User: The target is aminodeoxychorismate lyase, or possibly one domain of it, and the binder is a 122-residue nanobody.

Target sequence: MSEQELLAAINIPALPTLEGYLAPDTYLYPRDTSDLVFFRQAAKKMQTDIRTAWEQRAEDLAISSPAEMVNLASIIEKETAHPSDRNSVAAVFHNRLKIDMPLQTDPTVIYGMGETYRGNIRKVDLQTDTPWNTYTRRGLPATPIAMPGRAALLAAVQPAPTDALYFVSLNDGSGKSHFSNNLNAHNQAVQRYILKRP

Starting nanobody: EVQLQASGGGFVQPGGSLRLSCAASGATFSNYIMGWFRQAPGKEREFVSAITDDPDGFHYYADSVKGRFTISRDNSKNTVYLQMNSLRAEDTATYYCAWGYSSVSGPVFSYWGQGTQVTVSS

Predicted structure:
Amino acid sequence: MSEQELLAAINIPALPTLEGYLAPDTYLYPRDTSDLVFFRQAAKKMQTDIRTAWEQRAEDLAISSPAEMVNLASIIEKETAHPSDRNSVAAVFHNRLKIDMPLQTDPTVIYGMGETYRGNIRKVDLQTDTPWNTYTRRGLPATPIAMPGRAALLAAVQPAPTDALYFVSLNDGSGKSHFSNNLNAHNQAVQRYILKRP
Amino acid sequence: EVQLQASGGGFVQPGGSLRLSCAASGATFSNYIMGWFRQAPGKEREFVSAITDDPDGFHYYADSVKGRFTISRDNSKNTVYLQMNSLRAEDTATYYCAWGYSSVSGPVFSYWGQGTQVTVSS
């Protein structure tokens, strides 16, 4: 993997966010004079995870580089609620990329909003073209939107063998989702799992 | 920004009918969903009905209103309607309209109207 590809993968978010991003959500770790050692260890782990995941990639992917793997994995990280769904969520995004369908994933809009996000995505936010907005642009966002873990990296290059294009929460406390390959089936699942249960 | 104006509520006897309207102001775009929710005093807000913006319009109904309520839209007026027939006392609630969009992971309702009161009493 090139240094430039690794730097692109690691350089999200900015310096203060990189500190909070790498330290608090990966490790139970007191904040003291060892923070620099912790960052160095986290960066080394990330480099290893990127290289090993890319080497284990499946055939016929919609992505073609480690940088794109990290980018896609950052979306999978934010969209997956249950570990058993990770590869199916990855498959949905691969399938959309293959047919040039917008990814339409809210974490990418939220990332572009930065500090203006207040817990709700407004119509204007969906319509505002940013380098990350997957409603206004096709393909992957301009950069990763999160720092993905090893499991998300692996899922990004090992998508489940499904033709799904949509998913929706089962809304039963499990964190699992229903996956659909067409809009009509998706709408029926929305009716069954989201709208029937208030 | 989207603003939702709900109207058409009122007092009606059991078995009667009302038609609610929800006018949306602001630019519209594809991949939206509009719907109705209701909340009776002391109860949680519950789903009533929703309609998508695709040409044939997918229609959603809660089981408690299926067969009695009909959702429709008029794209020229940017308005969604709820025809409520065979009203019952348990339909008494404040009815809220909502606007949302379709994400890869399902609908998200991001705008809510002020509500209109429906009271069904003999």

Where is the site?

Model: It spans target helices carrying D106, K123 and N187, a strand carrying F167, and nearby loops. All structures and outcomes here are computed, not measured. Numbering is sequential along each chain, with no antibody scheme. Each candidate makes substitutions in the parent, the best nanobody so far.

User: What does Y101F do to the interaction with the target?

Model: It is predicted to loosen it drastically. The parent's Y101, in CDR3, hydrogen-bonds to target D106 and lies against I121, L126 and Y135. Phenylalanine lacks only the hydroxyl, yet the candidate cannot be placed reliably, suggesting that the bond helps anchor the loop.

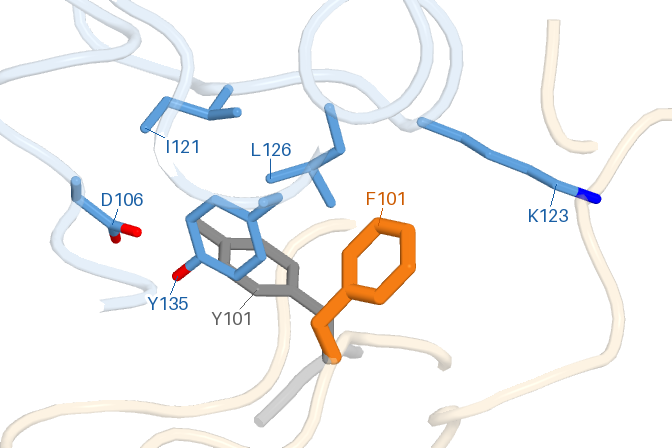
Y101F overlaid on the parent's pose near target D106, L126 and Y135, with the old side chain gray, the new orange and target residues blue. The close-ups each come from a single predicted structure, whose polar contacts are dashed; the description keeps to bonds found in a majority of the models.

User: S102I: keep or toss?

Model: Either; predicted binding is about the same, so the parent stays. Both side chains at this CDR3 position only graze target Q104 and Y135. The binder's S103 gains a hydrogen bond to the Q104 backbone, without evident benefit.

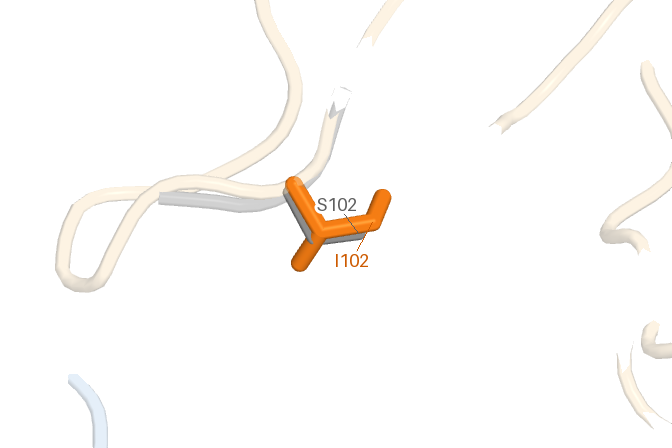
S102I, with no target residue close enough to draw.

User: Up, down or flat after Y101R+S110D?

Model: Far down, in the prediction, with no dependable pose. Arginine replaces the ring that bonds to target D106, while aspartate replaces a CDR3 serine that hydrogen-bonds to target N120 and the I121 backbone. Either charge could be disruptive.

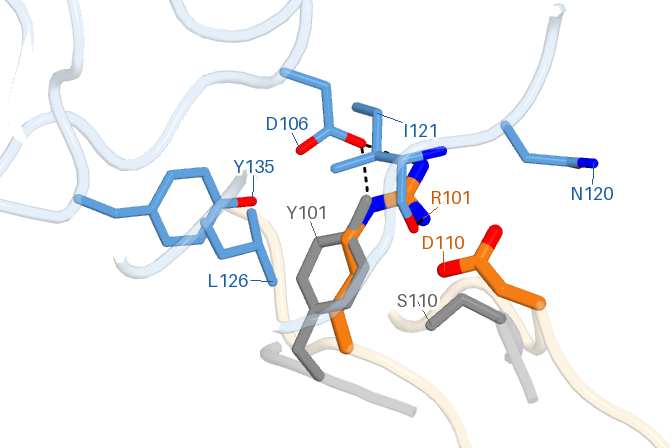
Y101R+S110D near target D106, N120, I121, L126 and Y135.

User: True or false: Y101N would outperform the parent.

Model: False; it is expected to underperform badly, and its placement is uncertain. Asparagine can hydrogen-bond, but is probably too short to reach target D106 or cover I121, L126 and Y135 as tyrosine does.

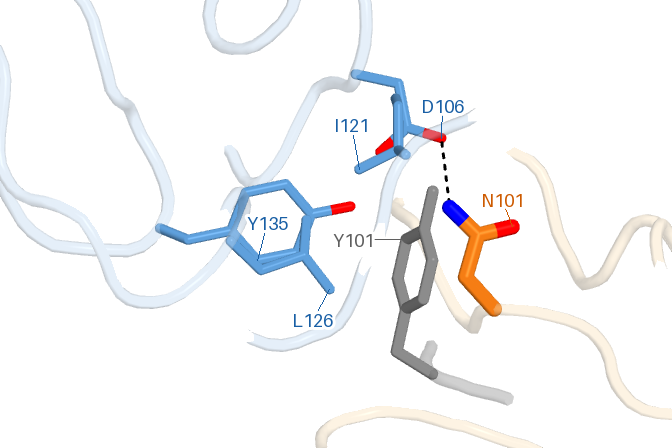
Y101N near target D106, I121, L126 and Y135.

User: Imagine a version differing only by S103V+V104S. How does its affinity compare?

Model: Predicted affinity is much lower, and no convincing pose emerges. In the parent's CDR3, S103 only brushes the target, but V104 nestles among target F93, R96, Q104, T105 and F167, with backbone hydrogen bonds to Q104 and F167. Losing that nonpolar filling may hurt, though the two substitutions cannot be separated here.

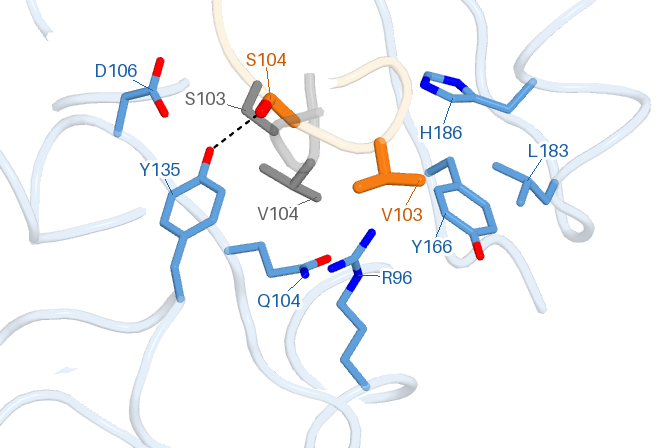
S103V+V104S near target R96, Q104, D106 and Y135.

User: How does S105L affect the interaction?

Model: The prediction has it loosening sharply. The small CDR3 serine rests against target F167. The leucine candidate has no trustworthy pose, so crowding beside that strand is only a plausible explanation.

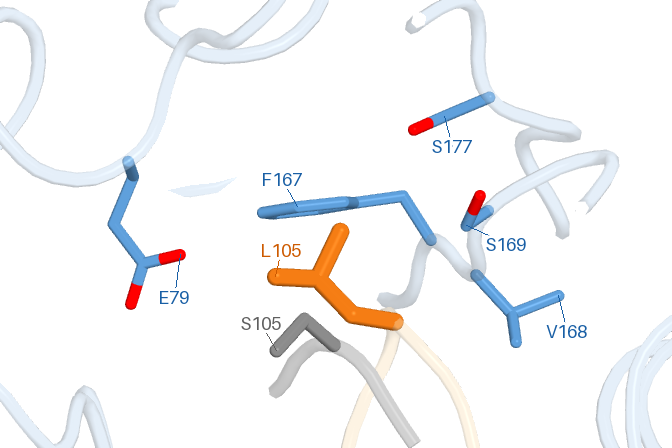
S105L overlaid on the parent's pose near target E79, F167 and V168.

User: Keep or toss V104D?

Model: Toss; predicted binding worsens greatly, with no settled pose. Aspartate would put a charge where valine meets target F93 and F167, and taking a carboxylate out of water is usually costly.

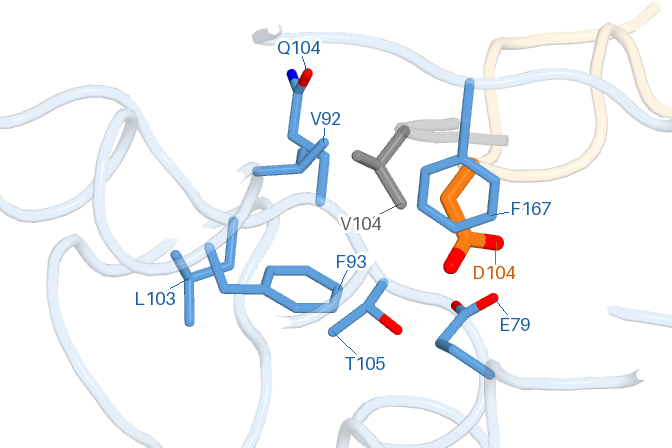
V104D overlaid on the parent's pose near target E79, F93, T105 and F167.

User: Is binding up, down or flat with F29L+Y101V?

Model: Down, as modelled. In CDR1, L29 loses phenylalanine's contacts with target K123 and Q127. V101 touches target L126, Q127 and Y135 but cannot bond to D106. The nanobody shifts, gaining contacts through its S30, N31 and F37 and losing others through V2, F47 and F58. That rearrangement may explain why the drop is milder than with Y101F.

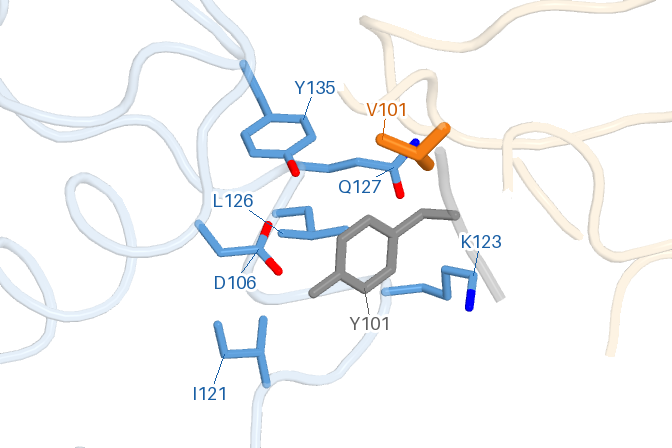
Y101V near target D106, L126, Q127 and Y135.

User: True or false: P107S would beat the parent.

Model: False; it is predicted to fall far behind, without a reliable pose. The proline sits against target V190 and restricts the CDR3 backbone. Serine may sacrifice both the nonpolar contact and the loop's shape.

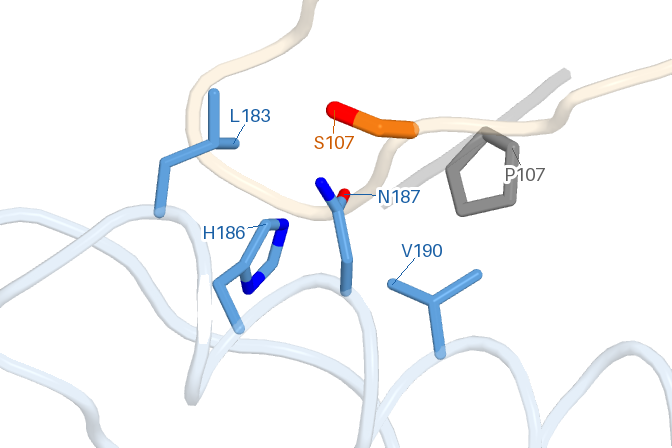
P107S near target H186, N187 and V190.

User: Suppose only F29Y changes. How does affinity compare?

Model: Predicted affinity is comparable, and the parent stays. Tyrosine lies against target K123 and Q127 just as phenylalanine does, so the ring apparently does the work and the hydroxyl adds little.

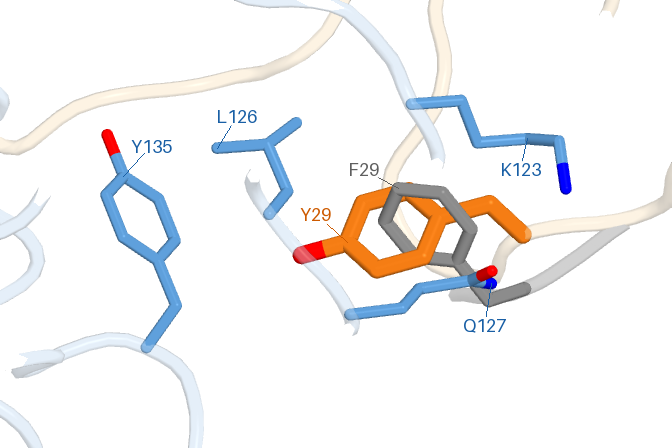
F29Y near target K123, L126 and Q127.

User: Say what G57D does to the interaction.

Model: It tightens the predicted interaction greatly, and this candidate becomes the parent. Neither glycine nor aspartate at this CDR2 position makes lasting contact with the target. However, the binder's D54 and D56 now meet target L183, and D56 hydrogen-bonds to N184. Replacing a flexible glycine may settle the loop into a shape that presents those neighbours.

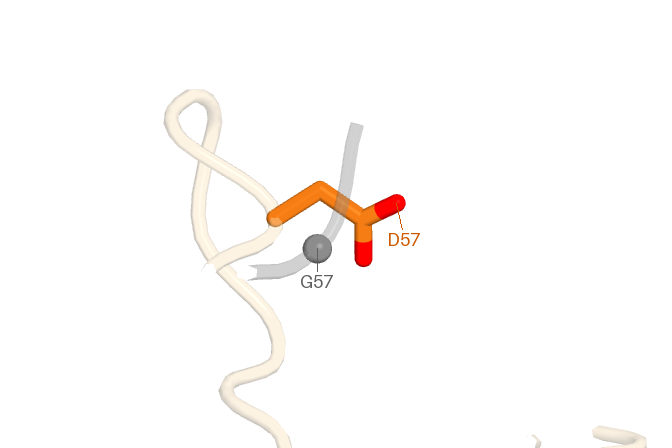
G57D, with no target residue near enough to show.

User: D56N: keep or toss?

Model: Toss; computed binding worsens. The parent's D56 rests on target L183 and N184 and hydrogen-bonds to N184 and N187. Asparagine loses both bonds and only skims the surface. The carboxylate is probably the better acceptor for those target amides.

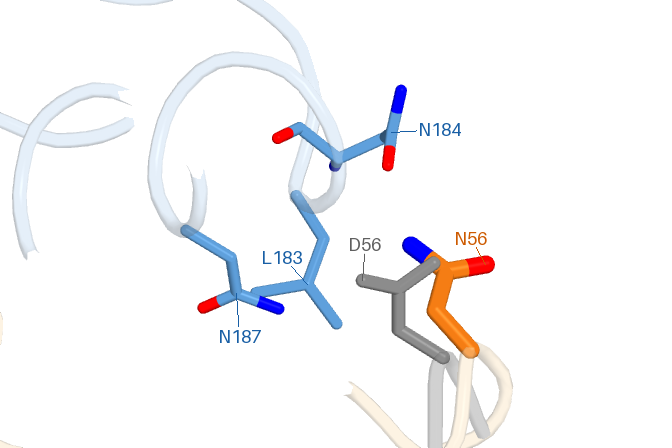
D56N near target L183, N184 and N187.

User: Up, down or flat after F58Y+S102E?

Model: Predicted binding goes down. In CDR2, F58 touches target N187, Q188 and Q191, whereas Y58 retains only N187. The binder's D54 also leaves L183, and D56 leaves N184. E102 grazes target Q104 and Y135 as serine does. The weakened CDR2 contacts may explain the drop, but this pair alone does not show which substitution is responsible.

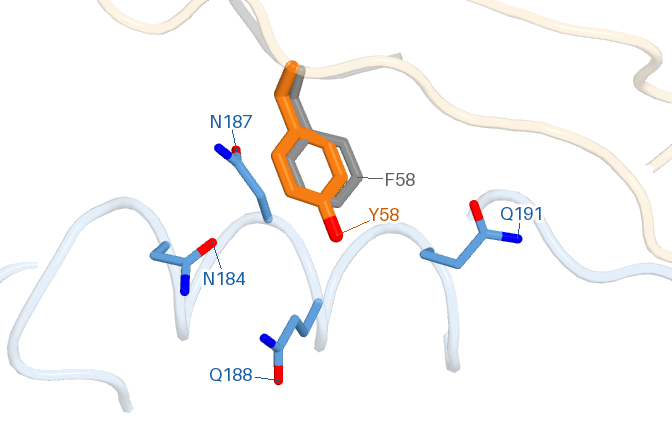
F58Y near target N187, Q188 and Q191.

User: True or false: D56N+Y101H would outperform the parent.

Model: False; it is expected to underperform. N56 touches target L183 and N184 but again lacks the hydrogen bonds. H101 keeps the bond to target D106 and contact with L126 and Y135, losing I121. D56N alone also gives a plain drop, so histidine may be a partial stand-in, offering both a ring and a donor.

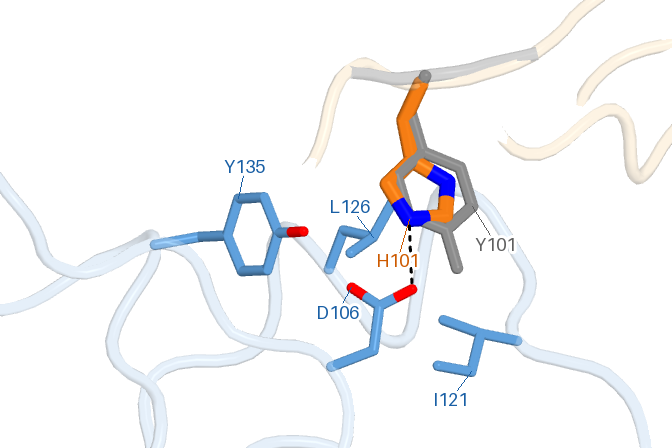
Y101H near target D106, I121, L126 and Y135.

User: Imagine F58Y by itself. How does affinity compare?

Model: It is roughly unchanged in the prediction, so the parent stays. Y58 keeps target N187 and Q188 but not Q191. The binder's framework D63 trades a salt bridge with target K196 for contact with R197. This implicates S102E in the earlier pair's decline, alone or in combination.

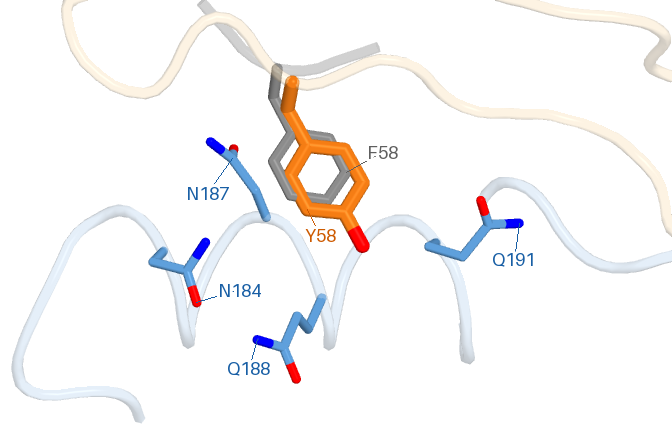
F58Y near target N184, N187, Q188 and Q191.

User: What does V104S alone do to the interaction?

Model: It loosens the modelled interaction. Serine preserves the backbone bonds to target Q104 and F167 and adds hydrogen bonds to the L103 and Q104 backbone, while the binder's G106 also pairs with F167. Valine's packing is gone, however, and the extra bonds apparently cannot replace it. The larger drop with S103V+V104S could reflect S103V or the earlier parent.

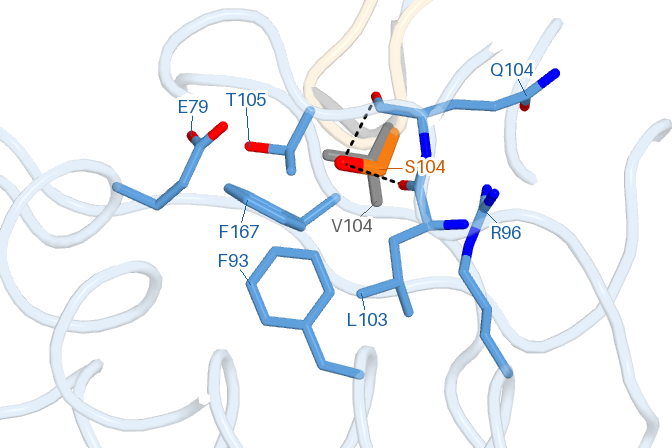
V104S near target F93, L103, Q104 and F167.

User: Keep or toss F58Y+Y111S?

Model: Keep; predicted binding improves, making this the parent. Y58 again touches target N187 and Q188, and the D63 salt bridge to target K196 is lost. In CDR3, S111 gives up tyrosine's contacts with target R122 and K123, including a hydrogen bond, while the binder's S110 regains its bond to the target's I121 backbone. Since F58Y alone is neutral, Y111S is the likely contributor, perhaps by letting the loop sit more comfortably.

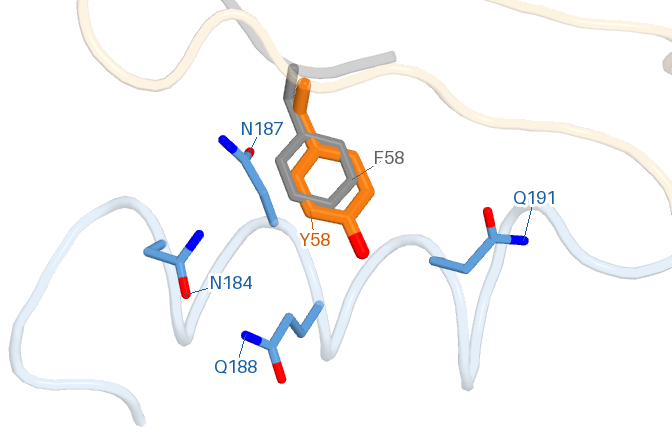
F58Y beside target N184, N187, Q188 and Q191.

User: Up, down or flat with Y32Q?

Model: Up, by prediction, and it becomes the parent. Neither residue at this CDR1 position holds a contact with the target, but the binder's F29 regains contact with target K123. The effect looks indirect, and the contacts do not fully explain it.

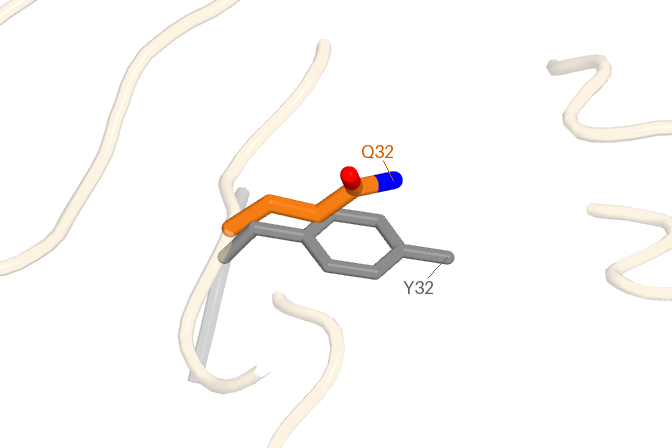
Y32Q, with no target residue within drawing range.

User: Which design is best overall?

Model: The one carrying Y32Q+G57D+F58Y+Y111S. It is predicted to bind far better than the starting nanobody, with a confidently modelled interface.

Final sequence: EVQLQASGGGFVQPGGSLRLSCAASGATFSNQIMGWFRQAPGKEREFVSAITDDPDDYHYYADSVKGRFTISRDNSKNTVYLQMNSLRAEDTATYYCAWGYSSVSGPVFSSWGQGTQVTVSS

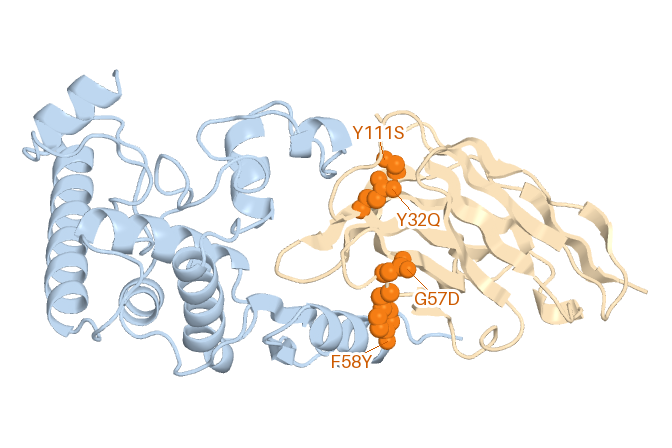
The final complex, with the target pale blue, the binder pale orange and side chains that differ from the start as orange spheres.

User: What does this target want from a binder?

Model: The predictions favor a well-preserved CDR3. Binder position 101 wants a ring that can hydrogen-bond to target D106 while covering I121, L126 and Y135, with tyrosine the best tried. Position 104 wants a compact nonpolar side chain against target F93 and F167. A small serine at 105 and proline at 107 are also favored.

In CDR2, the predictions favor aspartate at 56 for target N184 and N187, apparently supported by aspartate at 57. Either phenylalanine or tyrosine serves at 29 and 58. Framework Y60 also contacts the target's N187 helix, though no candidate tests it. Glutamine at 32 and serine at 111 are favored over tyrosine despite making no steady contact, so residues that may shape the loops deserve attention.

The predictions argue against removing the hydroxyl at 101, putting serine or aspartate at 104, leucine at 105, serine at 107 or asparagine at 56, and probably against glutamate at 102.